The starting design is an 80-residue minibinder directed at a lipocalin-like domain-containing protein from an unclassified Bacteroides.

Target: MKEITLLTIGLLLFGLGNAFGQKSRKLEGGWIMVYSKWEMPDTTVELSQFDKPSYKIFTGKYFTLSRLDENDEFIGHFGTYSYDGKTYVENIEYSSYEYVIGRSETFKSSIKGDQWTIEGKIGKEGEGFKLKEVWERIE

Starting design: KLIIRGMPEREALIEELEVLYEAVEADPDDLSDAENMMLQMVSSGNPAVLREVIDLLEAGDEEAFEEIWSKALERFASGH

Here is the predicted structure of the unmutated complex.
């Protein structure tokens, strides 16, 4: 009885600690972009096959983006993120694009199996930029 | 597969890019989010490339315009 009680308390404490810290852990691992759609006032562009795909890697609280541009030069971001199952927020701390450093972006987001989808508007009301991305888990 | 729907009018886009170029030259750290995104789309954030693209658009015809803009859109959709 005493051993069962101590084991039960230990499992509860271990379980509680994991539950409190685990919401954002669903993104942990590696992902590759498989779909991109931008909507602008006059133009919509979609891409569903990538010669040079983008990669994202997540830890418990950090993310990276890594890709190549059209000249095979490296582009990347590093920062922190949060994800609660519905809303994804990223905060860019380092980037090869100086103008994004210190910016935060917020997206509606979901995970279904091995696919992660984000959607959101970019810029202020009336500027008309919308983004949708789909990512597949690779790790 | 790349899918593009819609196209801005050539002269309107050129005018918008000229205004963007002037804003970047005045203070590149005070651009709106839309201005920064357009700069990224057209030039990967490089004002010298933006100037070159504007010059090519001004010198070319509607076919050149469509080709230049389609390439910019594809590059942007590949990962900004």
């Amino acid at each position: 009885m005493k051993e069962i009680t101590l084991l039960t308390i230990g499992l509860l404490l271990f379980g509680l600690g994991n539950a409190f810290g685990q919401k954002s852990r669903k993104l942990e691992g590696g992902w590759i972009m498989v779909y991109s759609k931008w909507e602008m006032p006059d133009t919509t562009v979609e891409l569903s096959q990538f010669d040079k795909p983008s990669y994202k890697i997540f830890t418990g609280k950090y993310f990276t983006l890594s890709r190549l541009d059209e000249n095979d030069e490296f582009i990347g971001h590093f920062g922190t993120y949060s994800y609660d199952g519905k809303t994804y927020v990223e905060n860019i701390e380092y980037s090869s694009y100086e103008y994004v450093i210190g910016r935060s972006e917020t997206f509606k987001s979901s995970i279904k199996g091995d696919q992660w989808t984000i959607e959101g508007k970019i810029g202020k009301e009336g500027e008309g930029f919308k983004l949708k991305e789909v990512w597949e888990r690779i790790e | 597969k790349l899918i593009i729907r819609g196209m801005p009018e050539r002269e309107a886009l050129i005018e918008e890019l000229e205004v963007l170029y002037e804003a970047v030259e005045a203070d590149p750290d005070d651009l709106s989010d839309a201005e920064n995104m357009m700069l990224q789309m057209v030039s990967s954030g490089n004002p010298a490339v933006l100037r070159e693209v504007i010059d090519l658009l001004e010198a070319g015809d509607e076919e050149a315009f469509e080709e230049i803009w389609s390439k910019a859109l594809e590059r942007f959709a590949s990962g900004h």

All structures and effects on binding described here come from computation rather than experiment. The binder's N-terminal strand and flanking loops pair with the target backbone from D42 to S48. Helix 2 rests against target W38, Y99, I122 and F129, while helix 4 and the C-terminal tail lie across target W38, M40, V45 and L47. Each substitution is made in the binder and compared with the working design, the best one so far.

## Design 1: H80F

H80 ends the binder's tail, against target W38. With phenylalanine there, predicted binding is about the same. F80 keeps that contact, adds target Y97 and hydrogen-bonds through its backbone to target H77, but a more hydrophobic ring appears to offer no net benefit.

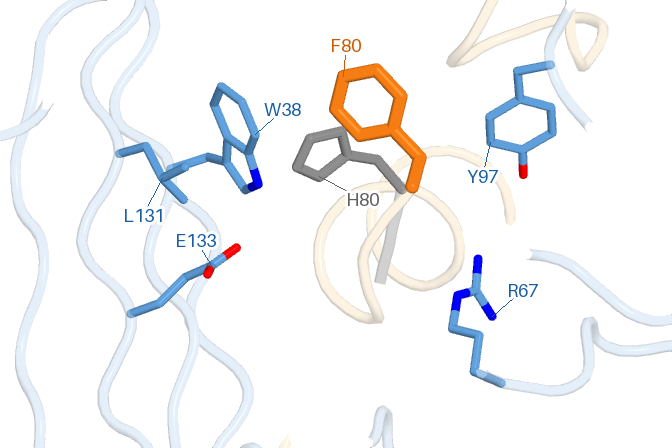
H80F near target W38, Y97 and L131, with the old side chain in gray, the new one in orange and target residues in blue. Throughout, dashed lines are the polar contacts of just the one model drawn; some don't hold up in repeat predictions, and the text doesn't count them.

## Design 2: N36Q

N36, in helix 2, only grazes target R103. Lengthening it to glutamine leaves the modelled interaction essentially unchanged. Q36 reaches target Y99, a contact that seems to add little.

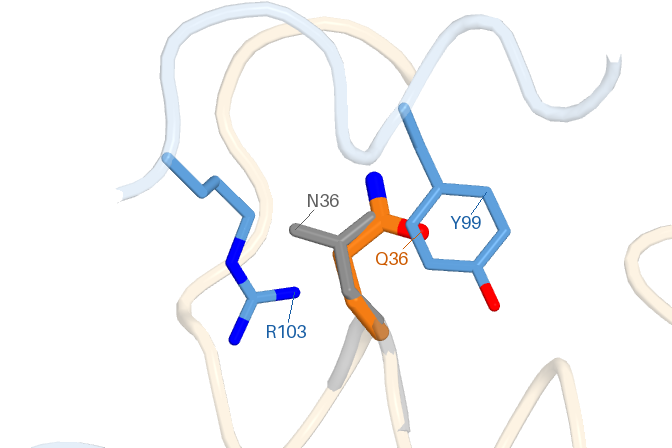
N36Q with target Y99 and R103.

## Design 3: P8L

P8 sits in the loop after the strand, against target D42. The leucine variant is predicted to bind more weakly. L8 merely brushes target D42 and T43, and binder L73 loses contact with target M40. Proline's rigidity may help hold this loop in place.

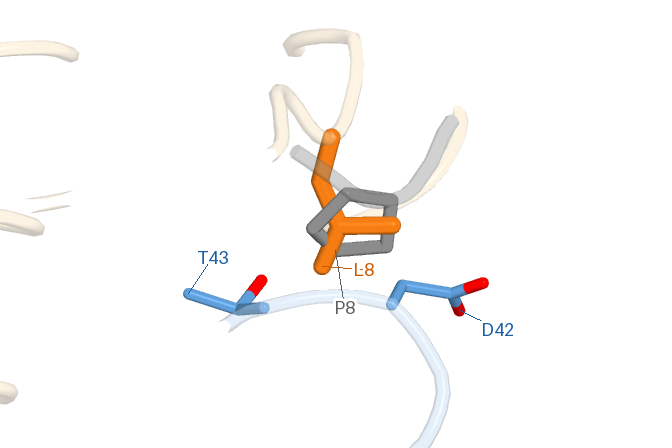
P8L with target D42 and T43.

## Design 4: R5T/M7G/A34E

Strand residue R5 pairs with the backbone of target T44 and forms a salt bridge with target E46. Loop residue M7 pairs with the backbone of target D42, and A34 in helix 2 touches target E127.

The modelled interaction gets stronger, and this becomes the working design. T5 and G7 retain the backbone bonds, although the E46 salt bridge is gone, and E34 still lies against E127. Binder R75 gains a salt bridge with target E70, but it also did so in designs 1 and 2 without benefit. The contacts do not explain the gain, and no single substitution can be credited.

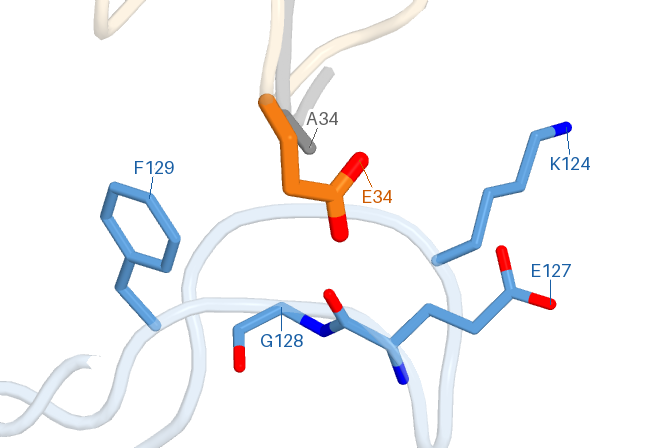
A34E with target K124, E127, G128 and F129.

## Design 5: L73F

L73, in helix 4, rests on target T43 and V45. Phenylalanine makes the modelled interaction much weaker. F73 adds target M40, but binder A77 loses target V45 and binder E74 comes close to the like-charged target D51. The bulky ring probably shifts the helix.

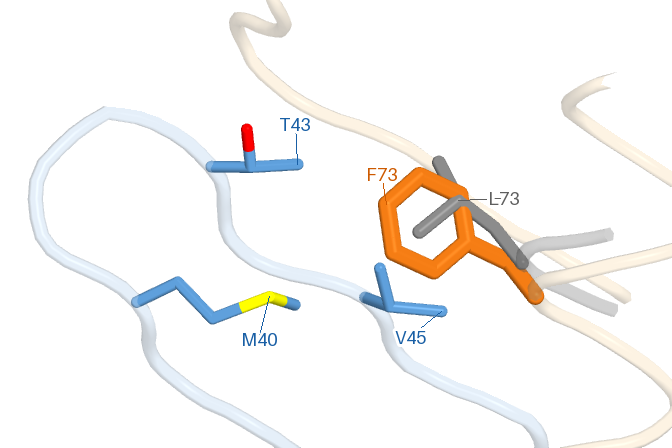
L73F with target M40, T43 and V45.

## Design 6: S78A

S78, in helix 4, makes a backbone hydrogen bond with target S54. Alanine has no appreciable effect on predicted binding. A78 loses the bond and only skims target residues such as L47, F50 and R67, so neither the bond nor the hydroxyl seems essential.

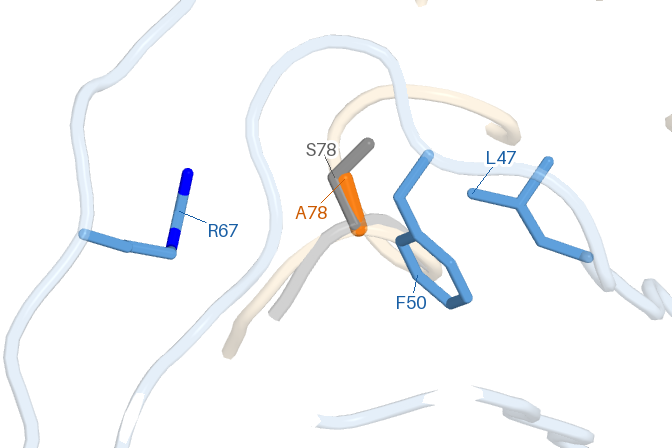
S78A with target L47, F50 and R67.

## Design 7: A77L

A77, also in helix 4, fits against target V45 and L47 and bonds through its backbone to target S36. With leucine, the design is predicted to bind far more weakly. L77 additionally presses on target S36, K37, W38 and E46, while binder L73 loses target T43 and binder E74 again nears target D51. The extra contacts likely reflect crowding in a space suited to a methyl group.

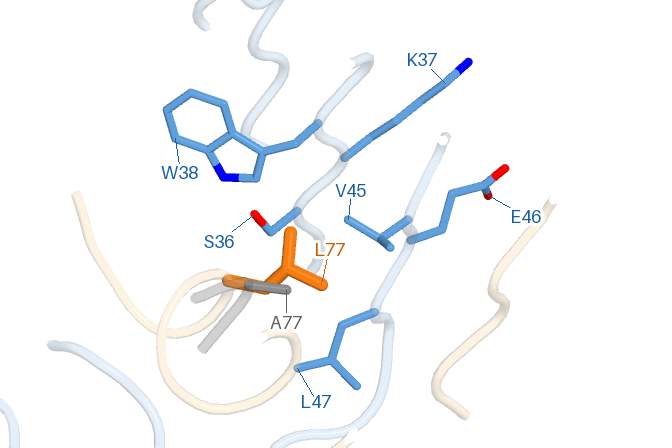
A77L with target S36, W38, V45 and L47.

## Design 8: K1T

K1, at the N terminus, hydrogen-bonds through its backbone to target S48. The modelled interaction holds steady with threonine. T1 loses a bond to S48 but keeps the backbone-to-backbone pairing, which is probably what matters.

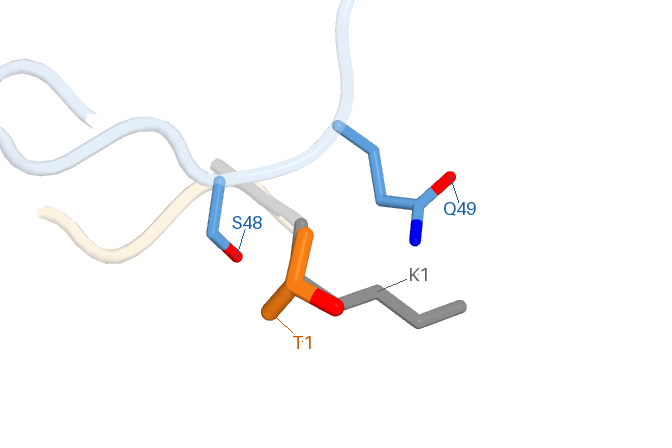
K1T with target S48 and Q49.

## Design 9: T5R

T5 pairs with the backbone of target T44. Restoring the original arginine makes little difference to predicted binding. R5 keeps the pairing without recovering its salt bridge to target E46. This suggests that R5T was not the main source of the gain in design 4.

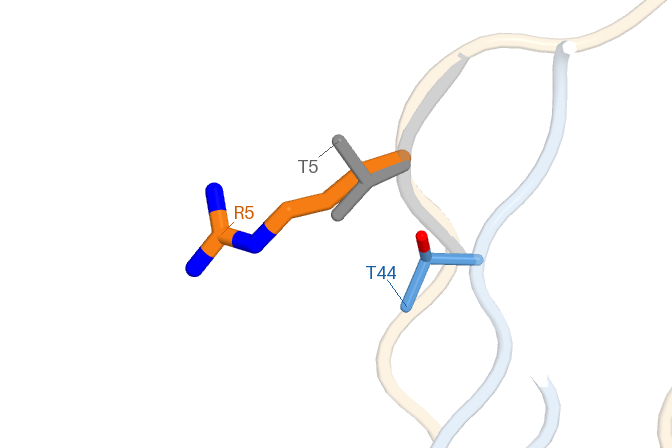
T5R with target T44.

## Design 10: K1Q

Glutamine now replaces K1, the partner of target S48. Predicted binding stays level. Q1 preserves the backbone bonds to S48, and this result, like the threonine one, suggests that the lysine side chain is dispensable.

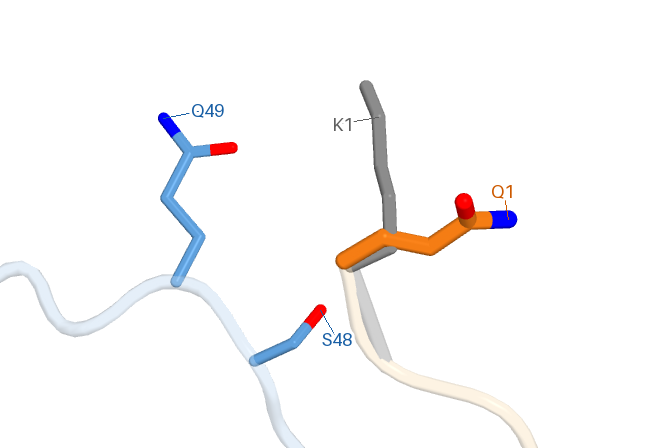
K1Q with target S48 and Q49.

## Design 11: S78V

S78, whose backbone bonds to target S54, is changed to valine. The modelled interaction is neither stronger nor weaker. V78 retains the bond and gains contact with target L47. With serine, alanine and valine comparable, the position appears to tolerate small side chains of either polarity.

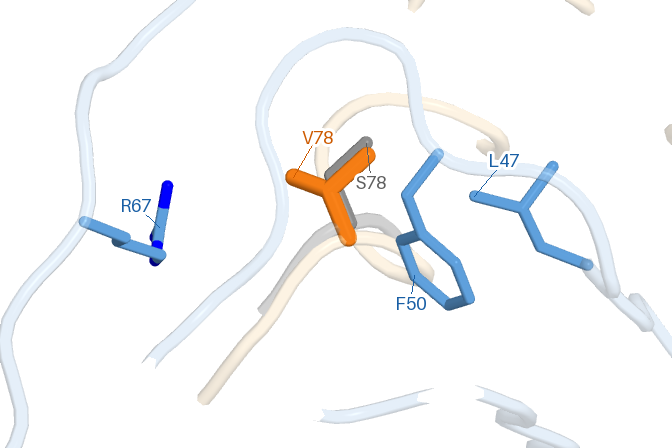
S78V with target L47, F50 and R67.

## Design 12: P8L/N36Q/L73M

In the working design, loop residue P8 lightly touches target T43, N36 in helix 2 meets target Y99, and L73 in helix 4 covers target T43 and V45. Together, the substitutions weaken the modelled interaction sharply. L8 makes only glancing contacts, Q36 stays on Y99, and M73 keeps V45 but loses T43. Given the earlier single substitutions, P8L is a likelier contributor than N36Q, while the share due to L73M is unknown.

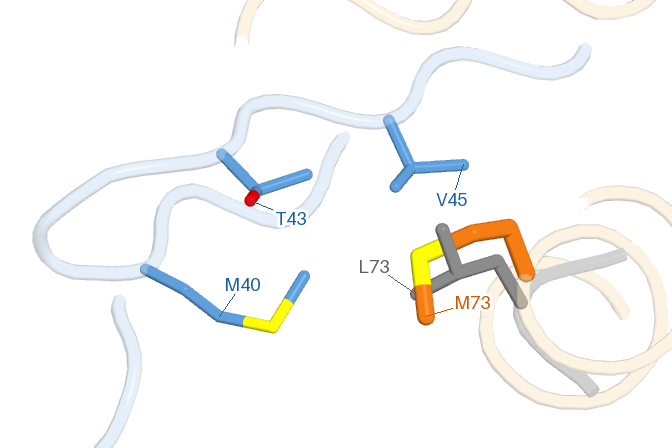
L73M with target M40, T43 and V45.

## Design 13: I4F

Strand residue I4 has only slight contact with target T43, T44 and V45. The phenylalanine variant is predicted to bind more weakly. F4 sits more firmly on V45, but binder G79 loses its bond to target R67 and binder E74 approaches target D51. The larger side chain may disturb how the strand and helix 4 settle together.

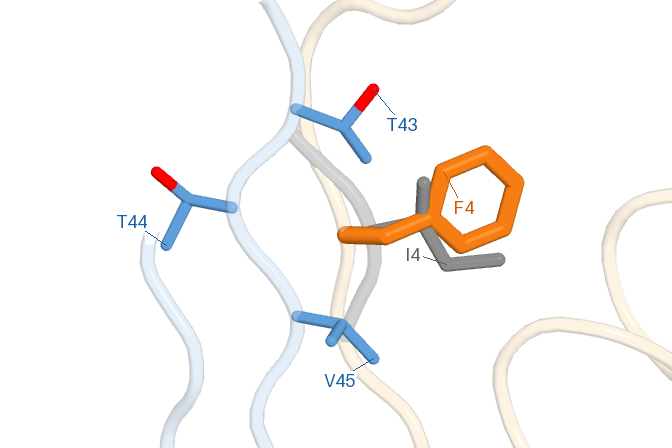
I4F with target T43, T44 and V45.

## Design 14: G79V

G79, in the tail, hydrogen-bonds through its backbone to target R67. With valine, the modelled interaction gets weaker. V79 touches target Y97 but gives up that bond, and binder H80 loses its contacts with target W38 and H77. Glycine probably allows a tail conformation that a branched residue resists.

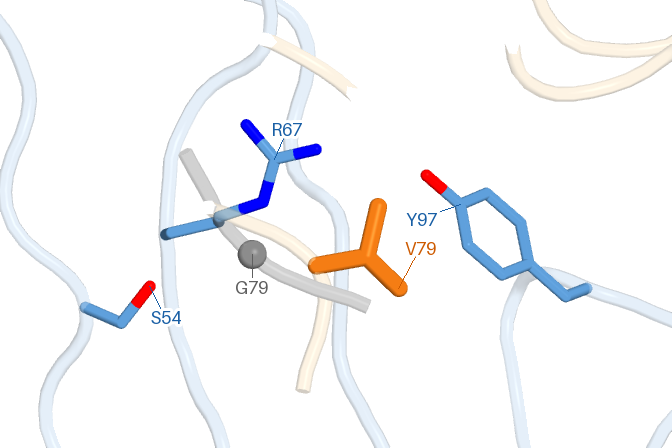
G79V with target S54, R67 and Y97.

## Design 15: H80R

H80 lies against target W38, and its backbone now bonds to target H77. The arginine variant is predicted to bind more tightly and becomes the working design. R80 keeps both contacts and adds target L131, a backbone bond to target R67, and salt bridges with target E90 and E133. Since phenylalanine brought no gain, reaching these acidic residues with a positive charge is the likely advantage, despite the nearby target K56.

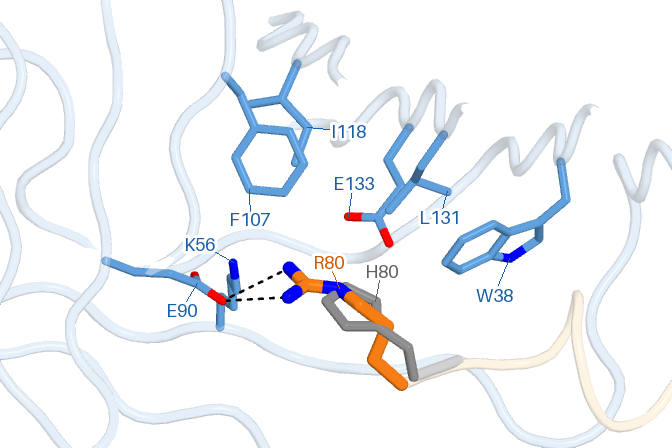
H80R with target W38, K56, E90, L131 and E133.

## Design 16: A48E

A48, in helix 3, has no lasting contact with the target. Glutamate leaves predicted binding where it was. E48 is likewise outside the interface, which probably accounts for the lack of effect.

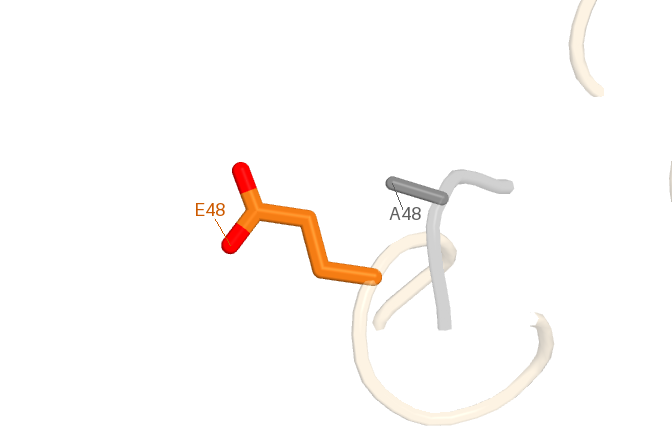
A48E, with no target residue close enough to be drawn.

## Design 17: D33E/A77G/R80A

D33, in helix 2, forms a salt bridge with target R103 and touches target G123. A77 rests on target V45 and L47, and R80 contacts target W38 and L131 while bridging to target E90 and E133.

The modelled interaction gets much weaker. E33 keeps its salt bridge and adds target I122, but nears the acidic target E105. G77 loses the hydrophobic contacts, and A80 retains only a backbone bond to target H77. The losses at 77 and 80 are plausible causes, though the individual effects cannot be separated.

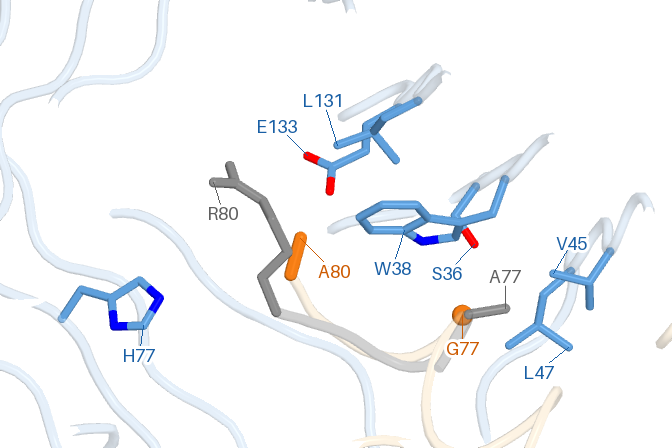
R80A and A77G with target W38, V45, L47, L131 and E133.

## Design 18: F76L

F76, in helix 4, lies against target W38 and F129. Leucine strengthens the modelled interaction and is carried forward. L76 keeps both contacts and adds target M40 and a backbone hydrogen bond to W38. Binder E34 also gains contact with target G123 and a bond to the backbone of target K124. The smaller, more flexible side chain may let both helices seat more closely.

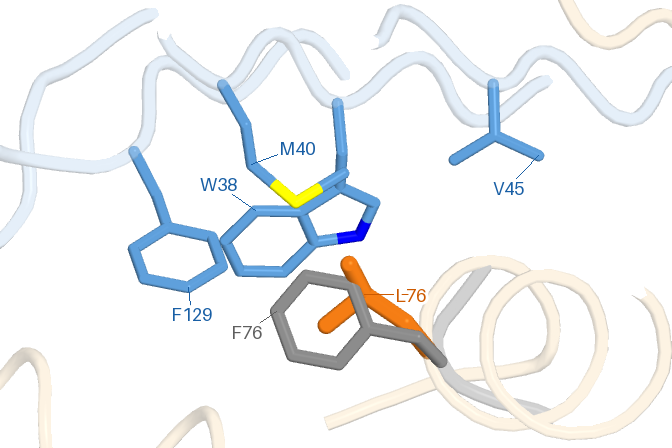
F76L with target W38, M40, V45 and F129.

## Final design and target preferences

The best design carries R5T/M7G/A34E/F76L/H80R. It is predicted to bind far more tightly than the starting design, and its interface is modelled with confidence.

Final design: KLIITGGPEREALIEELEVLYEAVEADPDDLSDEENMMLQMVSSGNPAVLREVIDLLEAGDEEAFEEIWSKALERLASGR

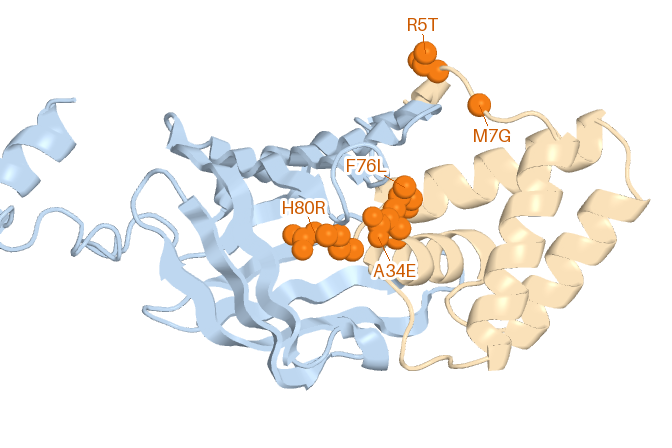
The final complex, with the target in pale blue, the binder in pale orange and side chains that differ from the start as orange spheres.

The predictions favor a binder whose strand pairs with the target from D42 to S48, backed by closely fitted hydrophobic side chains. The pairing relies on backbone bonds, and binder positions 1 and 5 accept the polar side chains tried. In helix 4, the preferred residues are leucine at 73 against target M40, T43 and V45, leucine at 76 against target W38, M40 and F129, and alanine at 77 against target V45 and L47. Position 78 tolerates several small residues. Binder M37 and Q40 in helix 2 and the salt bridge from binder R75 to target E70 also contribute contacts, but were not varied.

In the tail, the predictions favor glycine at 79 and arginine at 80, long enough to lie along target W38 and L131 and reach target E90 and E133. They disfavor replacing binder P8 with leucine and adding bulk at positions 4, 73, 77 or 79, even where the larger side chain touches more of the target.